# Fitting a nanobody to a (2Fe-2S)-binding protein

A lone tryptophan, the only one in the target sequence, sat on a strand at the binding site, along with an aspartate, an arginine and several leucines. The target was a (2Fe-2S)-binding protein from Pseudomonadota, or possibly one domain of it, and the binder was a nanobody.

Target sequence: MAFTPITPADMAPGTSRFVQHAGAAFLVVRDGDGTLHALDGLCSHALLPLEGARVRRGHVLCPHHGARFEIATGAAKGPPAHCGLRTWPVREKDAMIELDLSA

Starting nanobody: QLQLQESGPGLVKPSETLSLTCTVSGGSSGFRAYFWGWIRQPPGKGLEWIGHIRDSRYTKYNPSLENRVTISVDTSKNQFSLKLSSVTAADTAVYYCARLAYVGVGRFEPDVRGQGTLVTVSS

Folding the sequences together gives this model.
Amino acid sequence: MAFTPITPADMAPGTSRFVQHAGAAFLVVRDGDGTLHALDGLCSHALLPLEGARVRRGHVLCPHHGARFEIATGAAKGPPAHCGLRTWPVREKDAMIELDLSA
Amino acid sequence: QLQLQESGPGLVKPSETLSLTCTVSGGSSGFRAYFWGWIRQPPGKGLEWIGHIRDSRYTKYNPSLENRVTISVDTSKNQFSLKLSSVTAADTAVYYCARLAYVGVGRFEPDVRGQGTLVTVSS
């Protein structure tokens, strides 16, 4: 287990943040209830960045083609996405959001 | 510290398949989080991107090669591989494996690279 700080924890509920760390890309989501989630940062449909993804009712929407993914599981919710996004363990510590990159 | 080492035959006959393996060692974690790629440099030419992969599902290939190239990964061994089919003399090059950093706008750049291995395509 190797939690790595990747971005400040100044995220409002119901928002997402695209984060690059050491060349890897992630999408961090603070859900409407304040819970943090971390997903792959590239959309599985077209491998494009999920920067600007909207958070809606437990899902994120890819801004490029509208693919929908469940935040908690990464599961794809129908076309155009055919497979889900990987999730990463995430925590908030010392005003930073940290991911377990060893998972 | 992270080290990448290419391995595979240095001589391949025309029309056959070039096959290389990259072994990643010295890293503590995160193999599945990173993009891993292959790059080549033909004699007297610049570097050419072949393609990359992450976590056995996120692949992208150079369009000029995509009908001949397969990149795969074995996460249990921290290895990834290149197969390039139907080779000709034009495929003679030094081949490098690399960890690729996503630098935005659909671009990747190597941030850790192997020493390279010469593959010659000759009868």
């Amino acid at each position: 287990m190797a939690f790595t700080p990747i971005t400040p924890a100044d995220m409002a509920p119901g928002t997402s943040r695209f984060v690059q760390h050491a060349g890897a890309a992630f999408l961090v989501v603070r859900d409407g209830d304040g819970t943090l989630h971390a997903l792959d940062g590239l959309c599985s449909h077209a491998l494009l960045p999920l920067e600007g993804a909207r958070v809606r009712r437990g899902h994120v929407l890819c801004p490029h083609h509208g693919a929908r993914f469940e935040i908690a599981t990464g599961a794809a919710k129908g076309p155009p996405a055919h497979c889900g996004l990987r999730t990463w363990p995430v925590r908030e510590k010392d005003a930073m959001i940290e991911l377990d990159l060893s998972a | 510290q992270l080290q990448l080492q290419e391995s595979g035959p240095g001589l391949v006959k025309p029309s056959e398949t070039l096959s290389l393996t990259c072994t990643v060692s010295g890293g503590s974690s995160g193999f599945r989080a990173y993009f891993w790629g292959w790059i080549r440099q033909p004699p007297g030419k610049g570097l050419e991107w072949i393609g990359h992969i992450r976590d056995s599902r996120y692949t992208k290939y150079n369009p000029s090669l995509e009908n001949r190239v397969t990149i795969s990964v074995d996460t249990s061994k921290n290895q990834f591989s290149l197969k390039l089919s139907s080779v000709t003399a034009a495929d003679t090059a030094v081949y490098y494996c690399a960890r690729l950093a996503y630098v935005g706008v659909g671009r990747f750049e190597p941030d850790v690279r192997g020493q390279g291995t010469l593959v010659t395509v000759s009868s």

Computation, not experiment, supplied every structure and every verdict on binding. Each mutant was built from and compared with the best design so far, called the template. Residues were numbered sequentially along each chain, rather than by an antibody scheme.

## 1. R32T + H52V

For the R32T + H52V mutant, predicted binding strength grew greatly. In the binder's CDR1, Arg32 had sat near the target's Arg86, pairing like charges. Threonine replaced that encounter with hydrogen bonds, while the binder's Ala33 gained contact with target Leu101 and its Asp55 lost a salt bridge to Arg86. Position 52 in CDR2 made no lasting contact before or after, so relief of repulsion was the likelier explanation, although neither swap was tested alone. This mutant became the template.

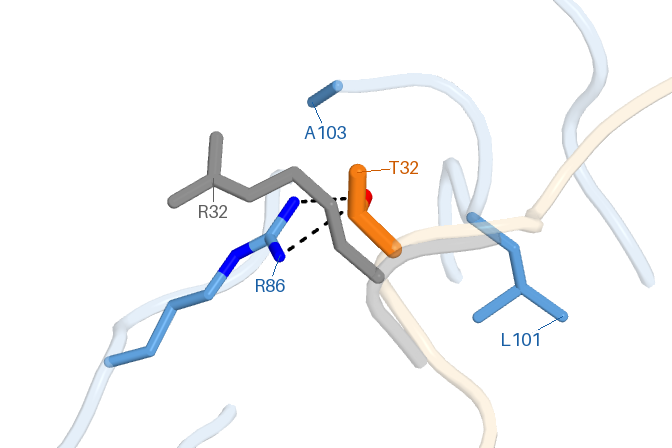
R32T beside target Arg86 and Leu101, with the old side chain in gray, the new one in orange and target residues in blue. These views use one predicted model apiece and draw its polar contacts as dashes; only those that persist from model to model count as bonds in the text.

## 2. Y34F + L100S + Y102N

The Y34F + L100S + Y102N change seemed to hurt predicted binding badly, and no reliable bound structure emerged. In the template, CDR3's Tyr102 lay against target Phe18, Leu42 and Pro49, while CDR1's Tyr34 covered target Ala22 and Ala24. The binder's Leu100 only grazed the site. A small, polar asparagine probably covered the hydrophobic patch poorly, though the other swaps may have contributed. The template was kept.

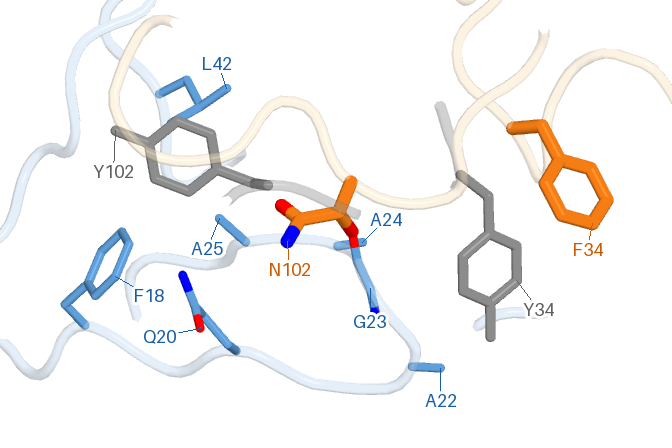
Y102N and Y34F, with target residues including Phe18, Ala22, Ala24 and Leu42.

## 3. A33G + F35I + D111V

The modelled interface after A33G + F35I + D111V was plausibly far less stable, and the mutant, which could not be placed with confidence, was dropped. In CDR1, Ala33 had rested against target Trp88 and Leu101, and Phe35 against target Leu42. CDR3's Asp111 had been peripheral. Glycine may have cost both a useful methyl group and some loop rigidity, but its share of the loss was unknown.

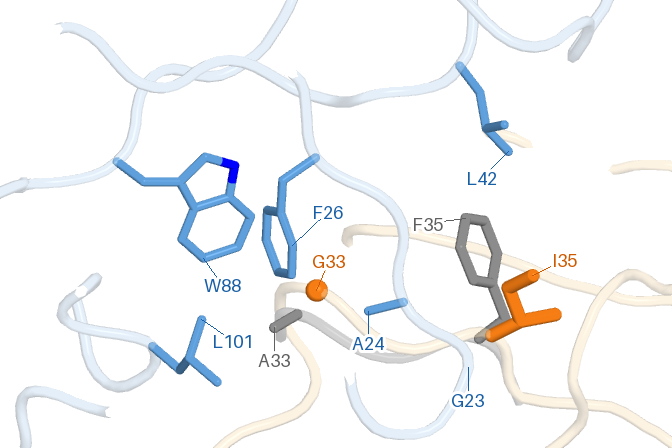
A33G and F35I laid onto the earlier design's pose, near target Phe26, Leu42, Trp88 and Leu101.

## 4. T32Q + Y102N

For the T32Q + Y102N mutant, expected binding strength shrank sharply. The swaps removed the binder threonine that hydrogen-bonded to target Arg86 and the ring that covered target Phe18, Leu42 and Pro49. Without a trustworthy pose, new contacts could not be read. Asparagine at 102 was again a suspect, and the template stood.

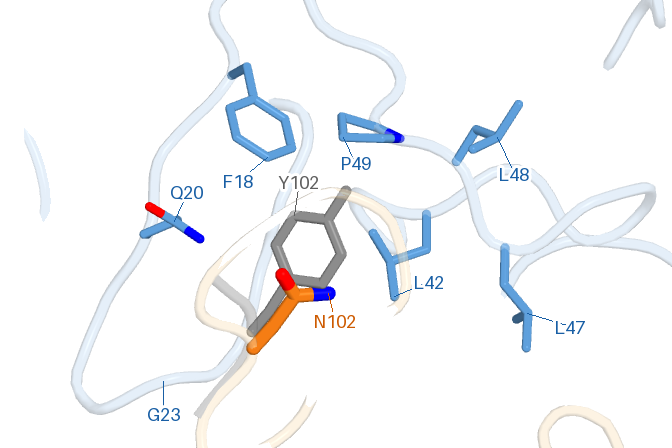
Y102N among target Phe18, Gln20, Gly23, Leu42 and Pro49.

## 5. G30I + T32I

The G30I + T32I change seemed to do serious harm in the model and was discarded. The binder's Ile32 leaned on target Arg86 and Trp88 but lacked threonine's hydrogen bonds to the arginine. Its Ile30 merely brushed target Leu101, and its Tyr58 lost packing against target Leu42. Greasy bulk in this stretch of CDR1 apparently made a poor trade for a polar group or for glycine's flexibility.

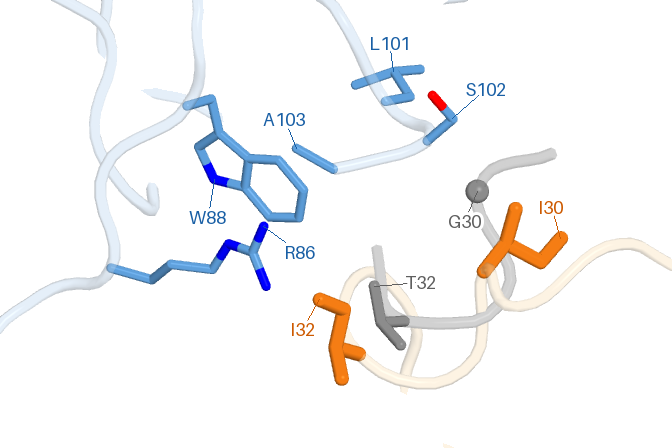
T32I and G30I beside target Arg86, Trp88, Leu101 and Ser102.

## 6. F35T + A101Q + V105E

After F35T + A101Q + V105E, the predicted interface was plausibly much less stable, with no convincing bound arrangement. The binder's Phe35 had contacted target Leu42, while Ala101 and Val105 in CDR3 had skimmed the target at Gly23 and at Leu48 and Pro49, respectively. Every swap added polarity opposite nonpolar surface, which may have made burial costly. None was retained.

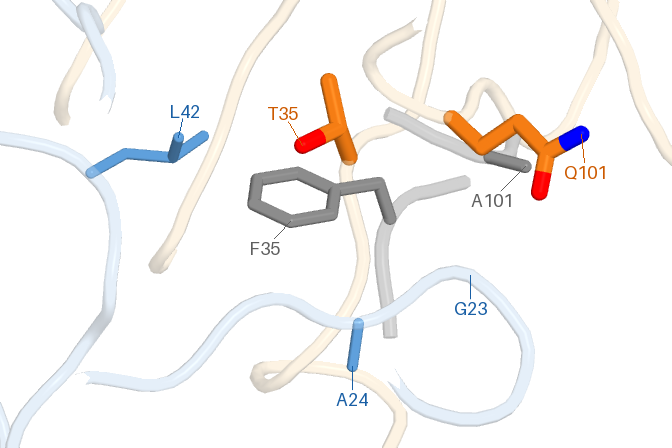
F35T and A101Q near target Gly23, Ala24 and Leu42.

## 7. R54V + A101S

For the R54V + A101S mutant, computed binding strength fell. CDR2's Arg54 had formed a salt bridge with target Asp40, which valine could not replace, and the binder's Tyr58 also let go of that aspartate. Binder Ser101 remained as marginal as the alanine. Although binder Asp55 regained its bridge to target Arg86, releasing Asp40 probably cost more. The template was unchanged.

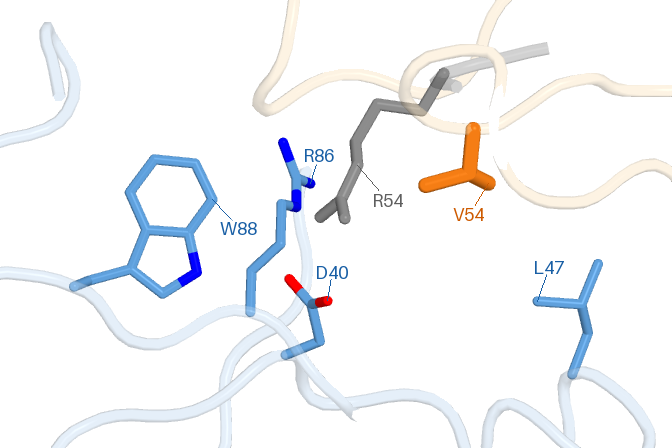
R54V with target Asp40, Leu47, Arg86 and Trp88.

## 8. G30I + R54K + R99F

The G30I + R54K + R99F change seemed to weaken predicted binding and was set aside. The binder's Lys54 kept the bridge to target Asp40 without crowding target Arg86, and CDR3's Phe99 stayed peripheral. In CDR1, however, Ile30 made no stable contact, Thr32 lost its backbone hydrogen bond to target Arg86, and Ala33 left target Leu101. Replacing glycine may have unsettled that loop.

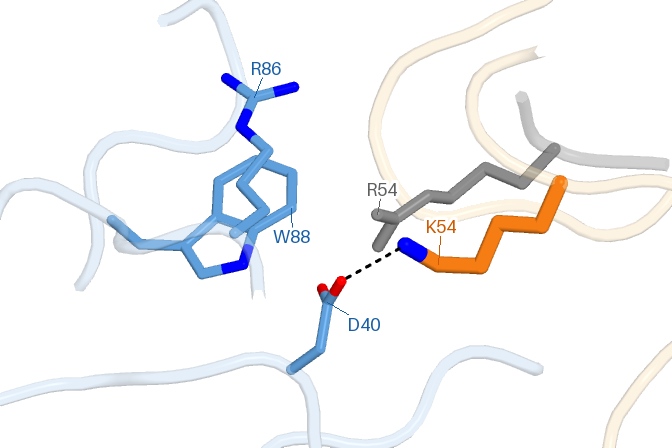
R54K with target Asp40, Arg86 and Trp88.

## 9. R54K + Y58V + T59S

The computed interface after R54K + Y58V + T59S was plausibly more stable, and all three CDR2 swaps entered the template. Lys54 again bridged to target Asp40 while avoiding the like charge of target Arg86. Val58 gave up tyrosine's contacts with target Asp40 and Leu42 and settled against target Ser44 and Leu47, the latter also grazed by Ser59.

In CDR1, Gly30 gained a backbone hydrogen bond with target Leu101, while Thr32 exchanged its hydrogen bonds to Arg86 for packing. Cleaner charge pairing and a compact residue at 58 may together have outweighed the lost bonds.

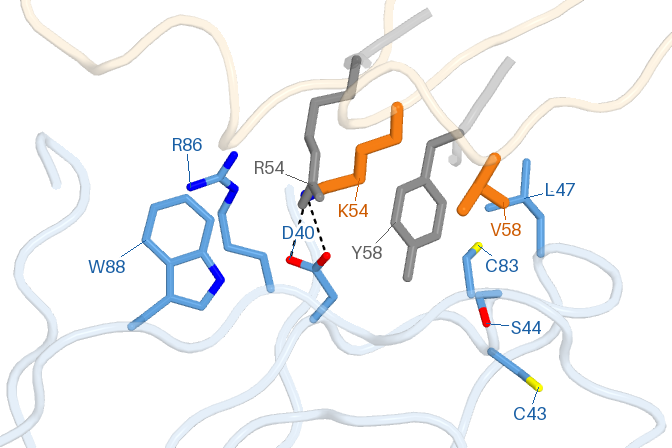
Y58V and R54K near target Asp40, Ser44, Leu47 and Arg86.

## 10. A33M + V52Y + K54E

For the A33M + V52Y + K54E mutant, predicted binding strength dropped steeply, leaving no dependable pose. Glutamate put a negative charge where the binder's lysine had paired with target Asp40, so repulsion was a reasonable inference. Methionine may also have crowded target Trp88, and tyrosine added bulk near target Leu47. The template was kept.

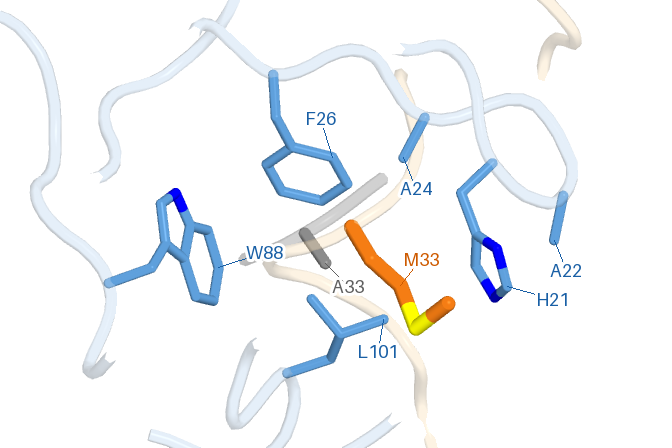
A33M laid onto the earlier design's pose, beside target Ala24, Phe26, Trp88 and Leu101.

## 11. A33L + Y102S

The A33L + Y102S change seemed very damaging in the model, which gave no credible complex, and it was rejected. Serine offered little to replace the binder ring that had spanned target Phe18, Gln20 and Leu42, while leucine demanded more room beside target Trp88. Either mismatch could have been responsible.

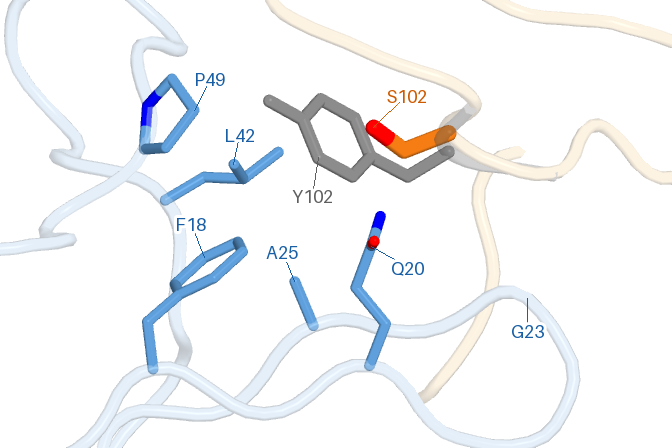
Y102S among target Phe18, Gln20, Leu42 and Pro49.

## 12. S59F + K60I + Y102N

After S59F + K60I + Y102N, the modelled interface was plausibly far weaker, and the binder's placement was uncertain. CDR2's Ser59 and Lys60 had only skirted the target around Leu47, whereas the binder's Tyr102 had been well engaged. Y102N had now fared badly with different partners, strengthening the case against it without isolating it. The template stayed.

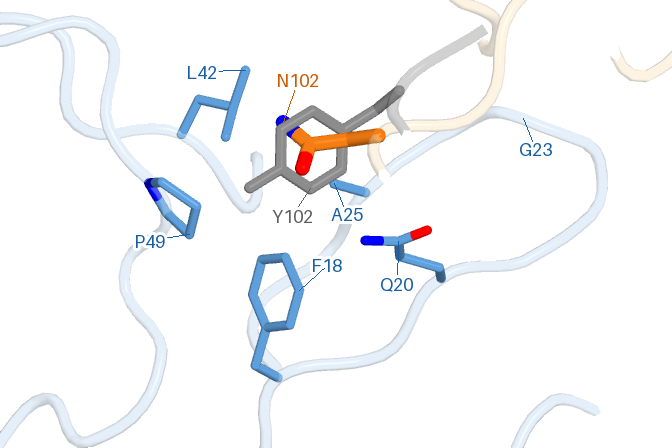
Y102N with target Phe18, Gln20, Gly23 and Leu42.

## 13. S28L + T32G + A33I

For the S28L + T32G + A33I mutant, expected binding strength declined, so these CDR1 swaps were left behind. Ile33 reached target Leu101 as well as Trp88, but Gly32 lost the packing against target Arg86, and Leu28 found no regular partner. The backbone bond between binder Gly30 and target Leu101 also disappeared. The added hydrophobic contact apparently failed to repay those losses.

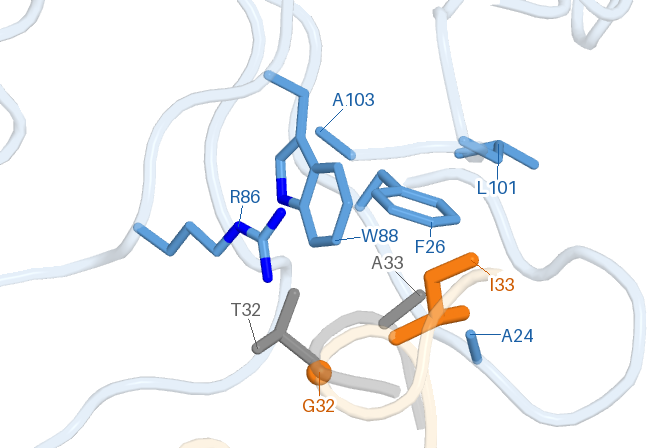
A33I and T32G near target Phe26, Arg86, Trp88 and Leu101.

## 14. K54Y + R57Y + V58Y

The K54Y + R57Y + V58Y change seemed to hurt computed binding severely and was not adopted. In CDR2, Tyr54 and Tyr57 both hydrogen-bonded to target Asp40, but the salt bridge was gone. Position 57 also left target Cys83 for Arg86, and position 58 kept target Leu47 but lost Ser44. Neutral hydrogen bonds were probably a poor substitute for a positive charge opposite the aspartate.

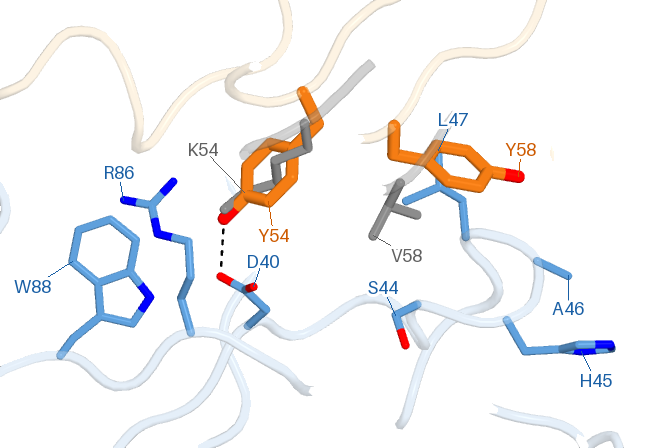
K54Y and V58Y beside target Asp40, Ser44, Leu47 and Arg86.

## 15. T32Q + F35V + Y102L

The predicted interface after T32Q + F35V + Y102L was plausibly more stable, and this mutant became the template. The binder's Leu102 lost the backbone bond to target Gly23 but held target Phe18, Gln20 and Leu42 and added Pro49. That patch therefore appeared to need hydrophobic cover, though not necessarily a ring.

In CDR1, Gln32 still lay along target Arg86, Val35 largely withdrew from target Leu42, and Tyr34 gained contact with Gly23. In CDR2, Lys54 reached target Leu47 and Arg57 bonded to the backbone of target Gly84. No single swap could claim the gain, but the tolerance of Gln32 pointed further toward Y102N as the trouble in mutant 4.

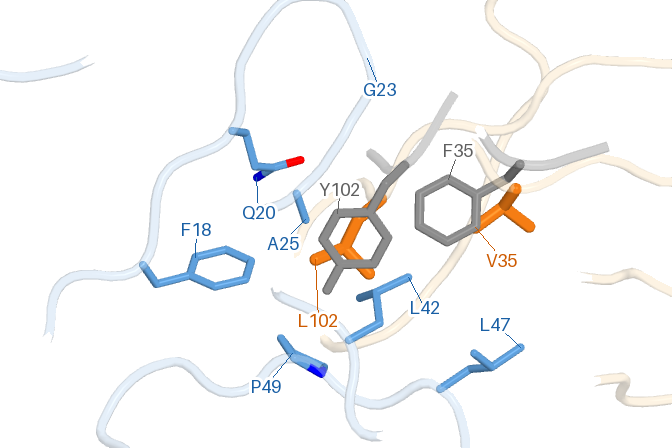
Y102L and F35V with target Phe18, Gln20, Leu42 and Pro49.

## 16. Q32R + V58Y

For the Q32R + V58Y mutant, modelled binding strength shrank, and the template stood. Both swaps restored starting residues. The binder's Arg32 brought positive charge back beside target Arg86, while its Tyr58 kept valine's contacts with target Ser44 and Leu47. Binder Lys54 and Arg57 lost their packing against target Leu47 and Cys83, respectively. Renewed repulsion, a displaced CDR2 or both could have explained the decline.

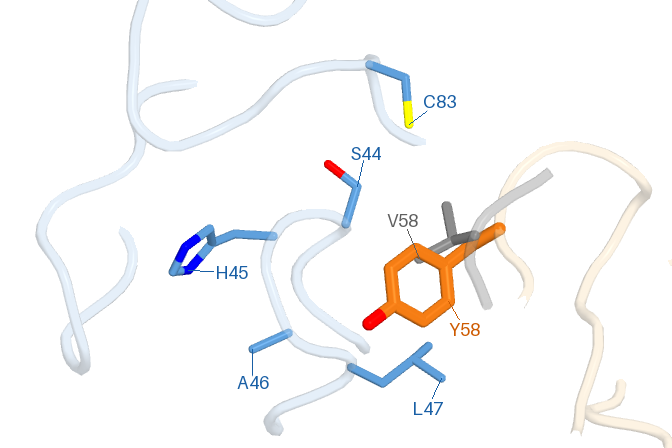
V58Y near target Ser44, Leu47 and Cys83.

## 17. A33Y + K60L + L102T

The A33Y + K60L + L102T change seemed to cost a great deal of predicted affinity and was discarded. The binder's Thr102 only brushed the patch that leucine had covered and no longer reached target Phe18. Its Tyr33 added contact with target Ala24, but its Gly30 lost the backbone bond to target Leu101. Position 60 stayed marginal. Too little side chain at 102 and too much at 33 were both possible causes.

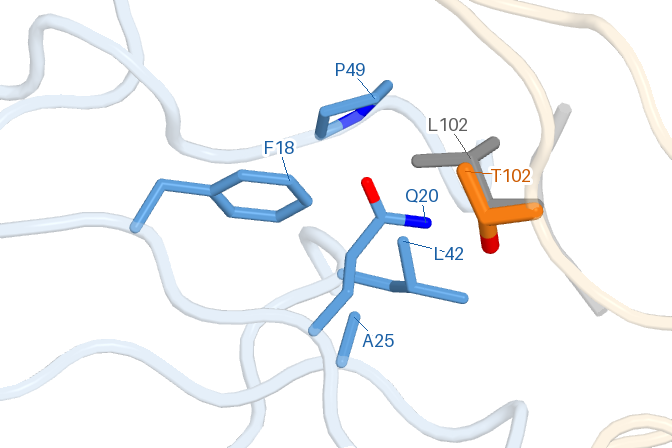
L102T among target Phe18, Gln20, Ala25, Leu42 and Pro49.

## 18. A33F + A101Q + F108V

After A33F + A101Q + F108V, the computed interface was plausibly much less stable, and the template was retained. The binder's Phe33 met target Phe26, Trp88 and Leu101, and its Gln101 pressed against target Gly23. Yet binder Gly30 again lost its backbone bond, and CDR3's Val108 gave up phenylalanine's contact with target Leu42. These losses may have outweighed the extra packing.

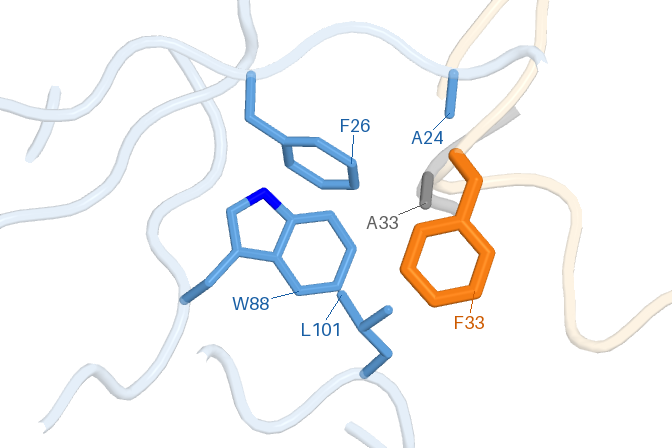
A33F beside target Ala24, Phe26, Trp88 and Leu101.

## What the target asked of a binder

Mutant 15 was the best design overall, with predicted binding far above that of the start. Its net swaps were R32Q + F35V + H52V + R54K + Y58V + T59S + Y102L, and its interface was modelled with confidence.

Final nanobody: QLQLQESGPGLVKPSETLSLTCTVSGGSSGFQAYVWGWIRQPPGKGLEWIGVIKDSRVSKYNPSLENRVTISVDTSKNQFSLKLSSVTAADTAVYYCARLALVGVGRFEPDVRGQGTLVTVSS

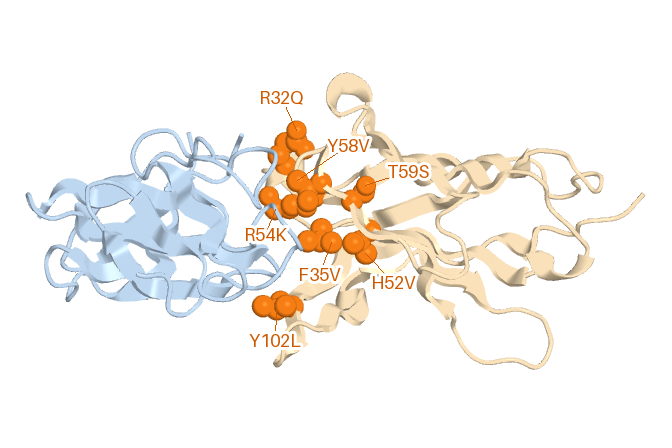
The whole final complex, with the target in pale blue, the binder in pale orange and side chains that differ from the start as orange spheres.

Because swaps always came in groups, each preference remained an inference. In CDR3, the predictions favored a sizeable hydrophobic residue at 102, best seen with leucine over target Phe18, Gln20, Leu42 and Pro49, with the binder's Phe108 also covering Leu42. In CDR2, they favored a positive charge at 54, with lysine bridging to target Asp40, a compact valine at 58 against target Ser44 and Leu47, and arginine at 57 beside target Cys83 and Gly84. In CDR1, they favored glycine at 30 for backbone pairing with target Leu101, neutral polar threonine or glutamine at 32 beside target Arg86, a small alanine at 33 against target Phe26 and Trp88, and the retained tyrosine at 34 along target Ala22 to Ala24.

The predictions disfavored designs with small polar residues at 102, a neutral or acidic residue at 54, arginine at 32, or added bulk at 30 or 33, even when a larger side chain touched more of the target.